# Exploring a nanobody's interface with a PilZ domain protein

The starting design is a 125-residue nanobody that sits against the strands and loops of a PilZ domain-containing protein from Methylobacteriaceae, using its three CDR loops and part of its framework.

Target sequence: MADWREAVSRGDRPARTPSPKRFRVMQQGRIVLGPEHLLPCIVRDLSPRGASLRLPRPTALPERFDLVIAGHELRTVAVQLRWQRADFAGVTFLPRD

Starting nanobody: QVQLQESGGGLVQPGGSLRLSCAASGLTFSRYMFGWFRQAPGKEREFVAMILSLLGATDYADSVKGRFTISRDNGKNTVYLQMDSLKPEDTAVYYCAADRPGVYGPGNLFGRASWGQGTQVTVSS

Predicted structure:
Amino acid sequence: MADWREAVSRGDRPARTPSPKRFRVMQQGRIVLGPEHLLPCIVRDLSPRGASLRLPRPTALPERFDLVIAGHELRTVAVQLRWQRADFAGVTFLPRD
Amino acid sequence: QVQLQESGGGLVQPGGSLRLSCAASGLTFSRYMFGWFRQAPGKEREFVAMILSLLGATDYADSVKGRFTISRDNGKNTVYLQMDSLKPEDTAVYYCAADRPGVYGPGNLFGRASWGQGTQVTVSS
């Protein structure tokens, strides 16, 4: 699959047409299910509004949770679950404060 | 302002051990999650380990599982990375990072973690 770092490095930038879509990133993530419970996942793609995730196994997710994205950066974001099917899930990002 | 300072790096032989420290200030330590990352020359920075809040869960990159342990001492506002069974491929600058959930606005979706300056770890015979 294409490496998102390579795509960013090549400068695929719209010239004054600001409608970037999802970027396929395939990045390691962690779903926070509780203070002692992390569920690893793959963040398949990212956009300004949300992400799609692949879980290691079908697991019921709460409607809201924190997602940790730790590839080259450390990012934590609150998310709203929008859909879930088998071991895939779609989420949108939420403001926290 | 959040400040992170790594220490404890150095030169060690293969099979040896080191303990890195990350002293944190300018934050409410218990509310932050922490991670260790590393960057070898000519390579991209990569995730090593993370630890959630106060008594939080940990996770590791596959390449270090069973050899490295992340921990935190909330009384000293310090995060540790115990590195055992070191290999030449662990040679890198190691960085501490801190983040917590926050408000994401139109211009704030990327790069929100605080980072330290790094500490060099060299594993060589």
């Amino acid at each position: 699959m294409a490496d998102w770092r390579e795509a960013v490095s090549r400068g695929d930038r719209p010239a004054r047409t600001p409608s970037p879509k999802r970027f396929r990133v395939m990045q390691q993530g962690r779903i926070v299910l509780g203070p002692e419970h992390l569920l690893p996942c793959i963040v398949r793609d990212l956009s300004p509004r949300g992400a799609s995730l692949r879980l290691p196994r079908p697991t019921a997710l709460p409607e809201r949770f924190d997602l940790v994205i730790a590839g080259h950066e450390l990012r934590t974001v609150a998310v709203q679950l929008r859909w879930q099917r088998a071991d895939f899930a779609g989420v949108t990002f939420l403001p926290r404060d | 302002q959040v400040q992170l300072q790594e220490s404890g790096g150095g030169l060690v032989q293969p099979g040896g051990s080191l303990r890195l420290s990350c002293a944190a200030s300018g934050l409410t330590f218990s509310r932050y999650m922490f991670g260790w990352f590393r960057q070898a020359p000519g390579k991209e920075r990569e995730f090593v380990a993370m630890i959630l809040s106060l008594l939080g869960a940990t996770d590791y990159a596959d390449s270090v599982k069973g050899r490295f342990t992340i921990s935190r001492d909330n009384g000293k506002n310090t995060v540790y990375l115990q590195m055992d069974s070191l290999k030449p491929e662990d040679t890198a600058v190691y960085y501490c990072a801190a983040d917590r959930p926050g408000v994401y606005g139109p211009g704030n979706l990327f790069g929100r973690a605080s980072w330290g300056q790094g500490t060099q770890v060299t594993v060589s015979s």

Numbering runs sequentially along each chain, without an antibody scheme. The binder's Met33, Phe37, Ala97 and Ala113 gather around target Leu74, while its Arg45 and Asp59 form salt bridges with target Glu73 and Arg30, respectively. CDR2 lies beside target Pro35, and CDR3 crosses target Thr76.

All structures and binding effects here are computed and would need experiments to confirm. Each design changes the running best nanobody, initially the starting design.

## Design 1

Does Val103Lys/Gly111Arg leave the target bound more firmly than the running best does?

No, far less firmly, by prediction. Binder Val103 rests against target Pro95 and Arg96, and binder Gly111 grazes target Arg75. The variant has no reliable pose, but both new positive charges might be repelled by those arginines.

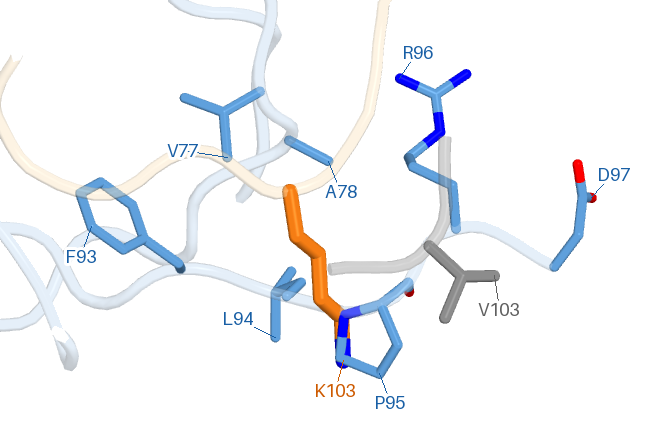
Val103Lys overlaid on the earlier pose near target Pro95 and Arg96, with the old side chain gray, the new one orange and target residues blue. Here and below, any dashes link polar atoms that lie close in one sampled model; some don't hold up in repeat predictions, and the text doesn't count them.

## Design 2

Would Ala97Gly/Ala98Arg/Leu109Pro hurt how this binder sticks?

Yes, it is predicted to hurt badly. The binder's two alanines lie by target Leu74, and its Leu109 meets target Pro48 and Phe93. No convincing placement emerges; lost nonpolar contact or a crowded arginine could be responsible.

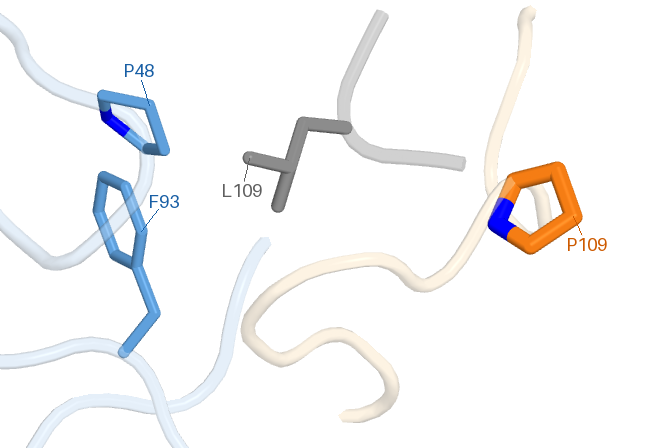
Leu109Pro overlaid on the earlier pose, beside target Pro48 and Phe93.

## Design 3

What would you expect Leu55Met/Pro101Lys/Leu109Phe to do to binding strength?

Probably nothing, so the running best stays. Binder position 101 trades contact with target Thr76 for a salt bridge to Asp66. The new phenylalanine keeps target Pro48 and exchanges Phe93 for Ser47, while the methionine only brushes target Pro35. These trades may cancel.

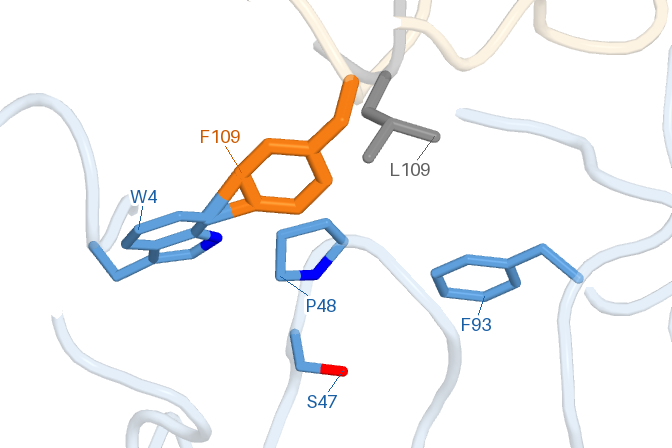
Leu109Phe with target Trp4, Ser47, Pro48 and Phe93.

## Design 4

I'm curious: does Gly56Tyr/Leu109Asp/Gly111Ile hold the target more firmly?

No, predicted binding is much weaker, with no dependable pose. Aspartate brings charge to a nonpolar contact with target Pro48 and Phe93. The two binder glycines touch little or nothing, but larger residues might strain their loops.

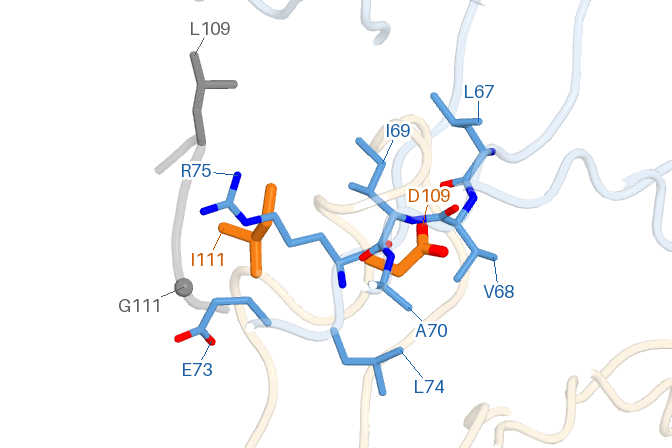
Leu109Asp/Gly111Ile overlaid on the earlier pose, with target Ile69, Leu74 and Arg75.

## Design 5

Would Ala57Val/Gly102Asp hurt the binder's grip?

Yes, it should hurt greatly. Binder Ala57 makes a backbone hydrogen bond with target Pro35 and nestles against Glu36 and Leu38; binder Gly102 skims target Arg96. The variant cannot be placed reliably, so crowding by the branched valine is only a possibility.

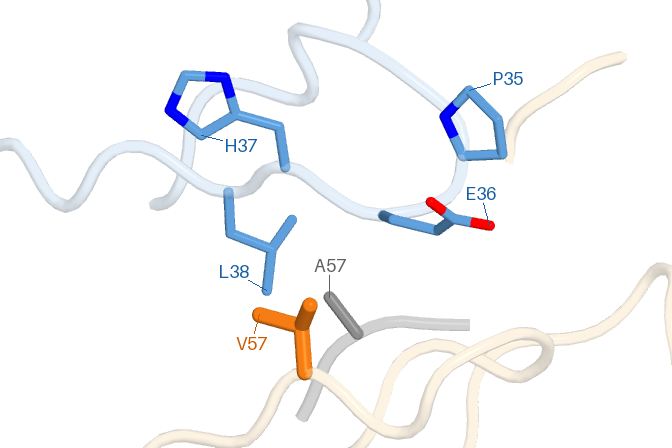
Ala57Val beside target Pro35, Glu36 and Leu38.

## Design 6

What should Val103Arg/Gly111Trp/Ala113Phe do to binding, if anything?

Probably weaken it severely. Arginine replaces a valine touching target Arg96, and large rings replace tiny residues beside target Arg75 and Leu74. Repulsion and crowding are plausible, though there is no trustworthy pose to show either.

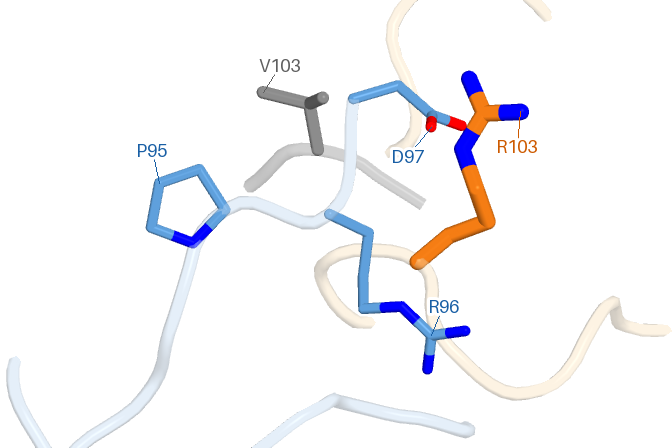
Val103Arg overlaid on the earlier pose, near target Pro95, Arg96 and Asp97.

## Design 7

Is the target bound more firmly with Gly35Lys/Val103Ala/Tyr104Ser?

No, the model has it far less firmly bound, in no clear position. Binder Tyr104 lies on target Thr76 and Val77 and hydrogen-bonds to the former's backbone, which serine may not reach. Alanine offers target Pro95 less surface, and lysine puts charge near target Leu74.

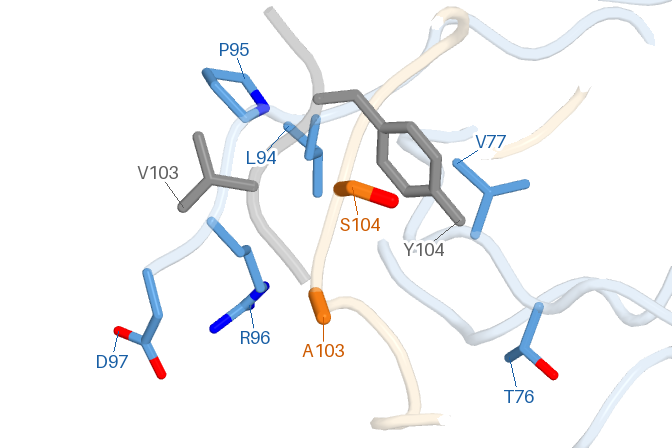
Val103Ala/Tyr104Ser with target Thr76, Val77, Pro95 and Arg96.

## Design 8

Would Leu52Trp/Asp99Met/Gly102Asp hurt attachment to the target?

Yes, the predicted loss is large, and the pose is unresolved. Tryptophan may be too big where binder Leu52 meets target Val32. Methionine cannot reproduce binder Asp99's hydrogen bond to target Thr76, and replacing binder Gly102 may restrict the loop. No single cause is isolated.

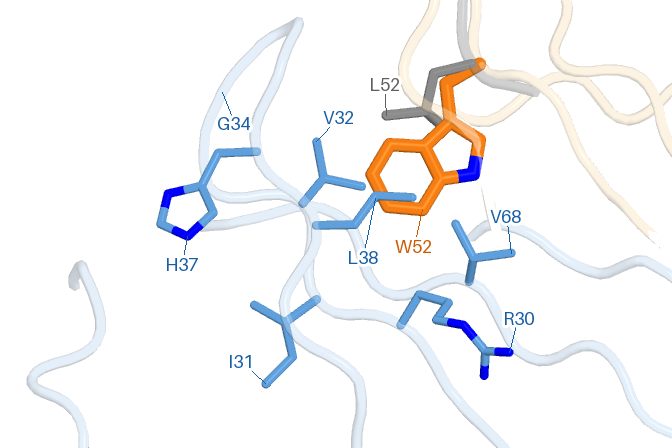
Leu52Trp overlaid on the earlier pose, near target Val32 and Leu38.

## Design 9

What effect on binding would you expect from Met33Leu/Asp59Gln/Gly102Thr?

Probably a steep decline. Glutamine removes the charge that pairs with target Arg30, leucine shortens the side chain touching target Val68, Leu74 and Thr76, and threonine replaces a flexible glycine. Without a credible pose, any of these could contribute.

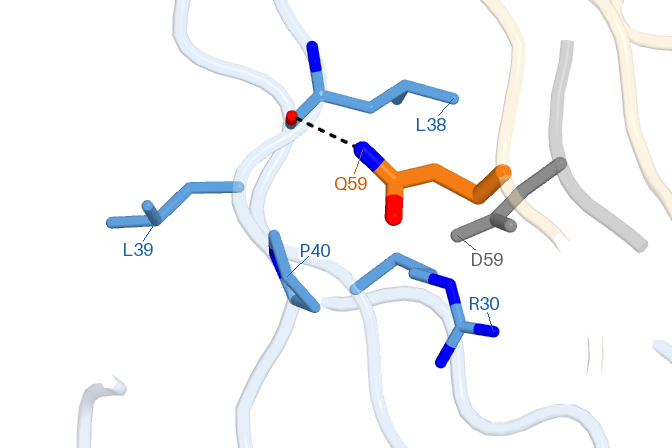
Asp59Gln beside target Arg30 and Leu38.

## Design 10

Does Pro101Leu/Leu109Gly leave the target more firmly held?

Yes, more firmly by prediction, and both changes enter the running best. Binder Leu101 keeps the contact with target Thr76 and also reaches Asp66. Binder Gly109 gives up target Pro48 and Phe93 for light touches around Val77 and Pro95. Removing a proline and adding a glycine may let CDR3 settle differently.

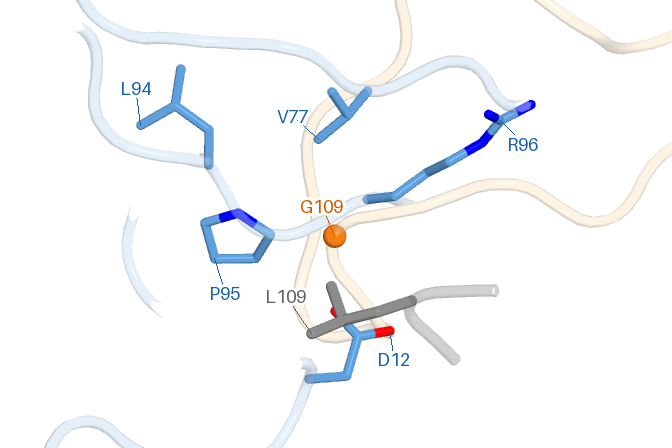
Leu109Gly near target Val77, Leu94 and Pro95, with the old binder overlaid on the new pose.

## Design 11

Would Leu55Gly/Val103Tyr/Gly107Pro hurt how the binder sticks?

No, it should actually help, and all three changes are carried forward. Binder position 103, which touches target Asp97 in the running best, now leans on target Arg64, a good partner for an aromatic ring. The glycine loosens contact with target Pro35 and Glu36, and the proline loses a backbone hydrogen bond with target Arg96. The ring contact or a stiffer loop may outweigh those losses.

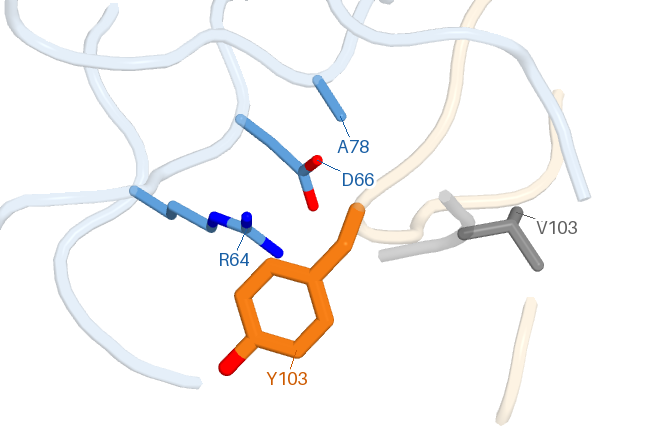
Val103Tyr near target Arg64, Asp66 and Ala78, with the old binder overlaid on the new pose.

## Design 12

What is Ala57His/Asp99Ile/Tyr103Val likely to do to binding strength?

Probably weaken it sharply. Histidine loses the backbone bond with target Pro35, though it bonds to target Leu38. Isoleucine exchanges hydrogen bonds to target Thr76 for packing along Leu74 to Thr76, and valine gives up target Arg64. The binder's Phe37 and Phe47 also lose contacts, suggesting a disturbance that reaches the framework.

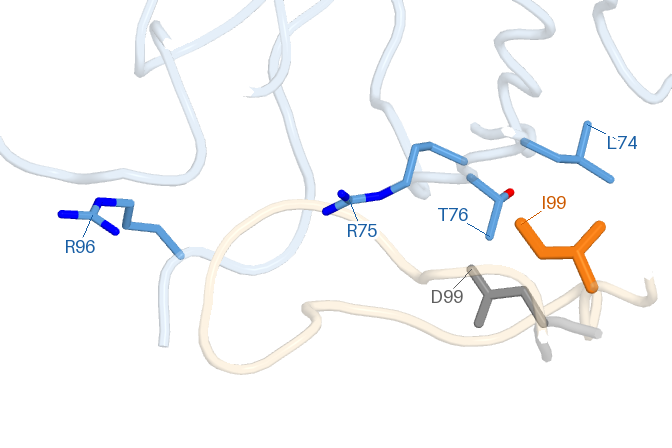
Asp99Ile with target Leu74, Arg75 and Thr76.

## Design 13

I wonder, does Leu54Lys/Asp99Val/Gly111Asn bind the target more firmly?

Yes, computed binding improves, making this the running best. Binder Val99 swaps hydrogen bonds to target Thr76 for nonpolar contact with Leu74 and Thr76. Binder Asn111 keeps a backbone bond with that threonine and adds a side-chain bond, perhaps taking over the aspartate's polar role.

The lysine, like the leucine before it, only grazes target Pro35. Elsewhere, binder Arg112 gains a salt bridge with target Glu6, and binder Ala113 a backbone bond with target Leu74.

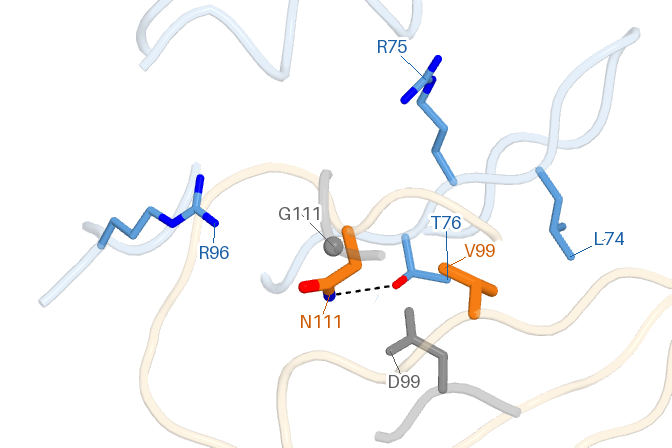
Asp99Val/Gly111Asn with target Leu74, Arg75 and Thr76.

## Design 14

Would Phe110Ile/Arg112Tyr hurt the hold on the target?

No, it likely has no real effect, and neither change is kept. Binder Phe110 touches target Asp3, Trp4, Ile69, Arg75, Val77 and Phe93; isoleucine retains Arg75, Val77 and Phe93, which may suffice. Tyrosine loses the salt bridge with target Glu6 but also removes a like charge beside target Arg75, possibly an even trade.

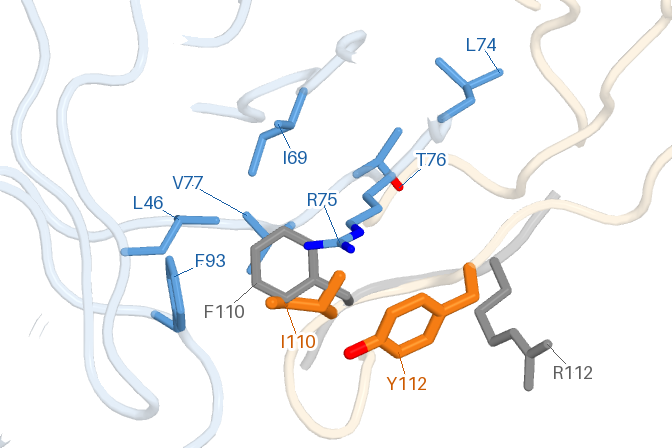
Phe110Ile/Arg112Tyr with target Ile69, Arg75, Val77 and Phe93.

## Design 15

What would you expect from Ala57Leu/Ala113Val for binding strength?

Probably a major weakening. Both larger residues still touch the target, but the backbone bonds with target Pro35 and Leu74 disappear. The pose shifts, and binder Arg45 loses its salt bridge with target Glu73. The alanines may be what lets the backbones approach closely.

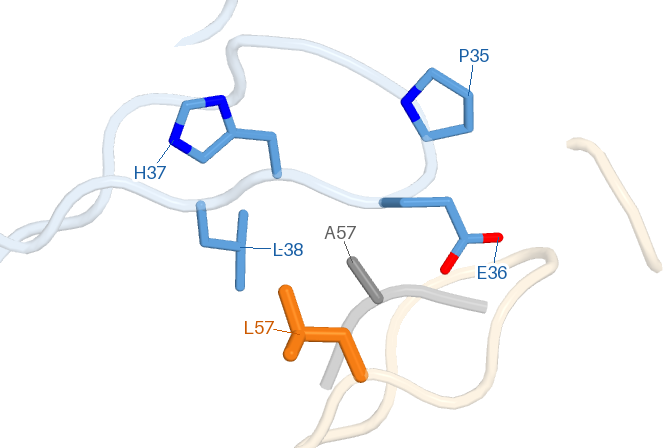
Ala57Leu beside target Pro35, Glu36, His37 and Leu38.

## Design 16

Does Asp59Arg/Asn108Glu leave the target bound more firmly?

No, it is expected to bind less firmly. Binder position 59 loses its salt bridge with target Arg30 and, in a different pose, pairs with target Asp66. Position 108 makes only glancing contact either way. Repulsion between the two arginines could explain the move.

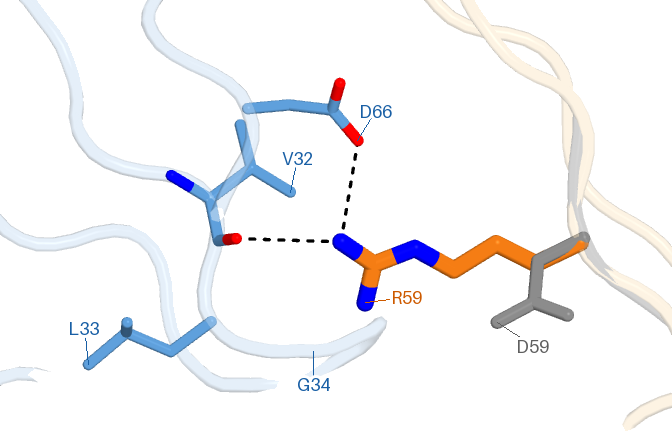
Asp59Arg near target Val32 and Asp66, with the old binder overlaid on the new pose.

## Design 17

Would Arg112Tyr/Ala113Leu hurt how well the nanobody sticks?

Yes, it is predicted to hurt a great deal. Both positions lose steady contact, giving up target Glu6, Arg75 and Leu74, and binder Asn111 loses its bonds to target Thr76. Since Arg112Tyr is tolerated in design 14, the bulkier residue at 113 is the likelier cause.

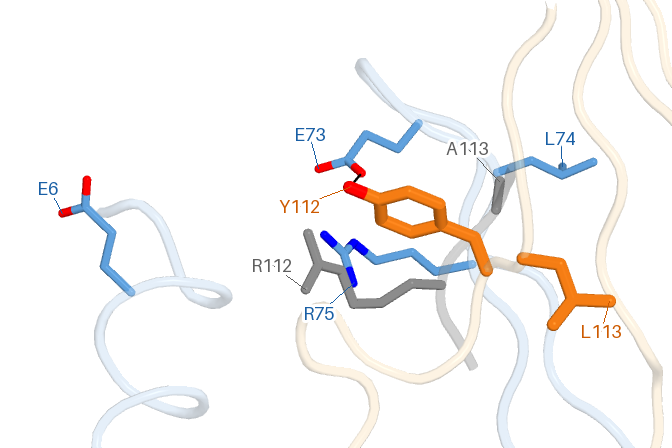
Arg112Tyr/Ala113Leu with target Glu6, Leu74 and Arg75.

## Design 18

What, if anything, should Gly55Asn/Phe110Arg do to binding?

Probably weaken it greatly. The asparagine settles against target Pro35, but the arginine leaves the largely nonpolar patch around target Val77 and Phe93 and merely brushes target Arg96. That patch, bordered by target Arg75, seems a poor home for positive charge.

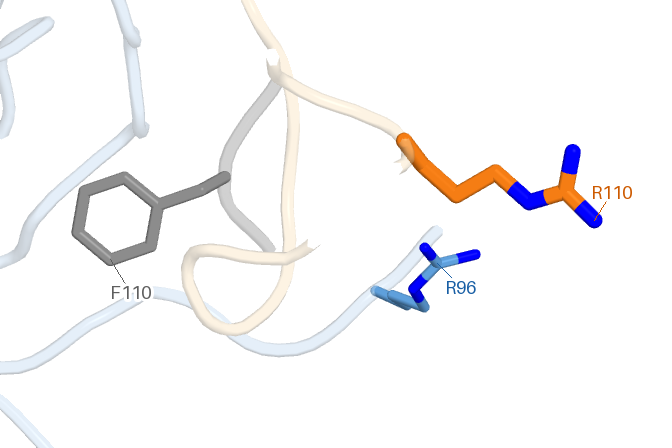
Phe110Arg near target Arg96, with the old binder overlaid on the new pose.

## Design 19

Is the target held more firmly after Ala57His/Asn108Trp?

No, less firmly in the model. Histidine again loses the backbone bond with target Pro35, and binder Met33 loses touch with target Thr76. Tryptophan only skims target Phe93, much as the asparagine skims target Leu94 and Pro95, apparently offering little in return.

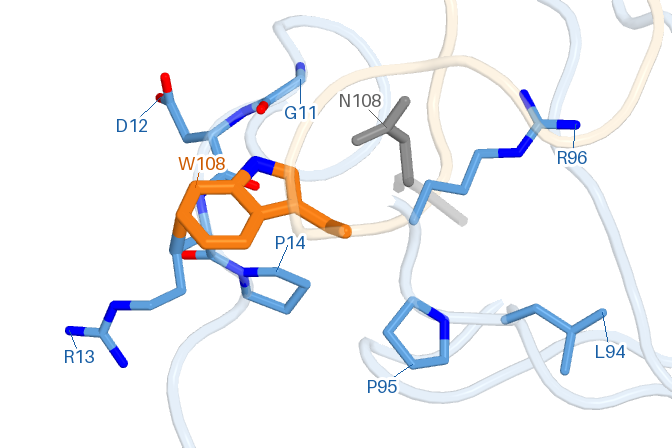
Asn108Trp with target Leu94, Pro95 and Arg96.

## The overall best

Design 13 is the best, carrying Leu54Lys/Leu55Gly/Asp99Val/Pro101Leu/Val103Tyr/Gly107Pro/Leu109Gly/Gly111Asn. It is predicted to bind far better than the starting design, with moderate confidence in its interface. The changes arrive in groups, so none earns the credit alone.

Final nanobody: QVQLQESGGGLVQPGGSLRLSCAASGLTFSRYMFGWFRQAPGKEREFVAMILSKGGATDYADSVKGRFTISRDNGKNTVYLQMDSLKPEDTAVYYCAAVRLGYYGPPNGFNRASWGQGTQVTVSS

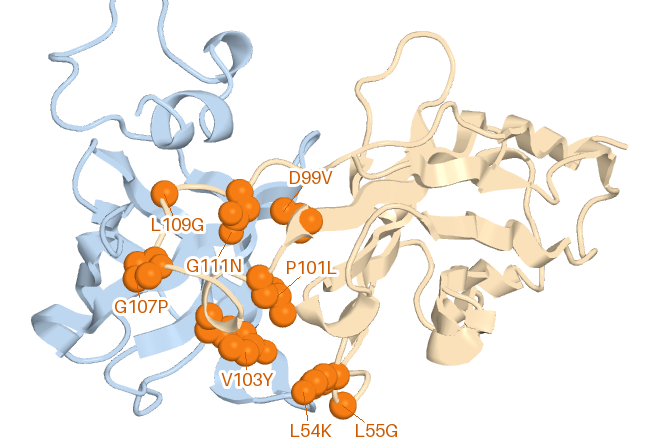
The whole final complex, with the target pale blue, the binder pale orange and side chains that differ from the start as orange spheres.

## What does this target want from a binder?

The predictions favor a close fit along target Leu74 to Thr76. Binder Val99 supplies compact nonpolar contact, Asn111 supplies hydrogen bonds, and Ala113 pairs backbone to backbone. Nearby, binder position 110 suits a hydrophobic residue such as phenylalanine or isoleucine. The favored CDR3 also includes Leu101, Tyr103, Pro107 and Gly109, which may help shape the loop.

In CDR2, the predictions favor small Ala57 beside target Pro35 and acidic Asp59 opposite target Arg30. The binder's Phe37, Phe47 and Met50 provide packing, and its Arg45 and Trp115 engage target Glu73, although no design tests replacements for these.

The predictions argue against extra bulk at binder positions 57 and 113, and against positive charge at 59 or 110. Designs that replace Gly102, put a positive charge at 103 or a bulky residue at 111 also fare poorly, though always alongside other changes. Where the two backbones meet, a modest side chain that preserves their hydrogen bonds appears to be worth more than a large one.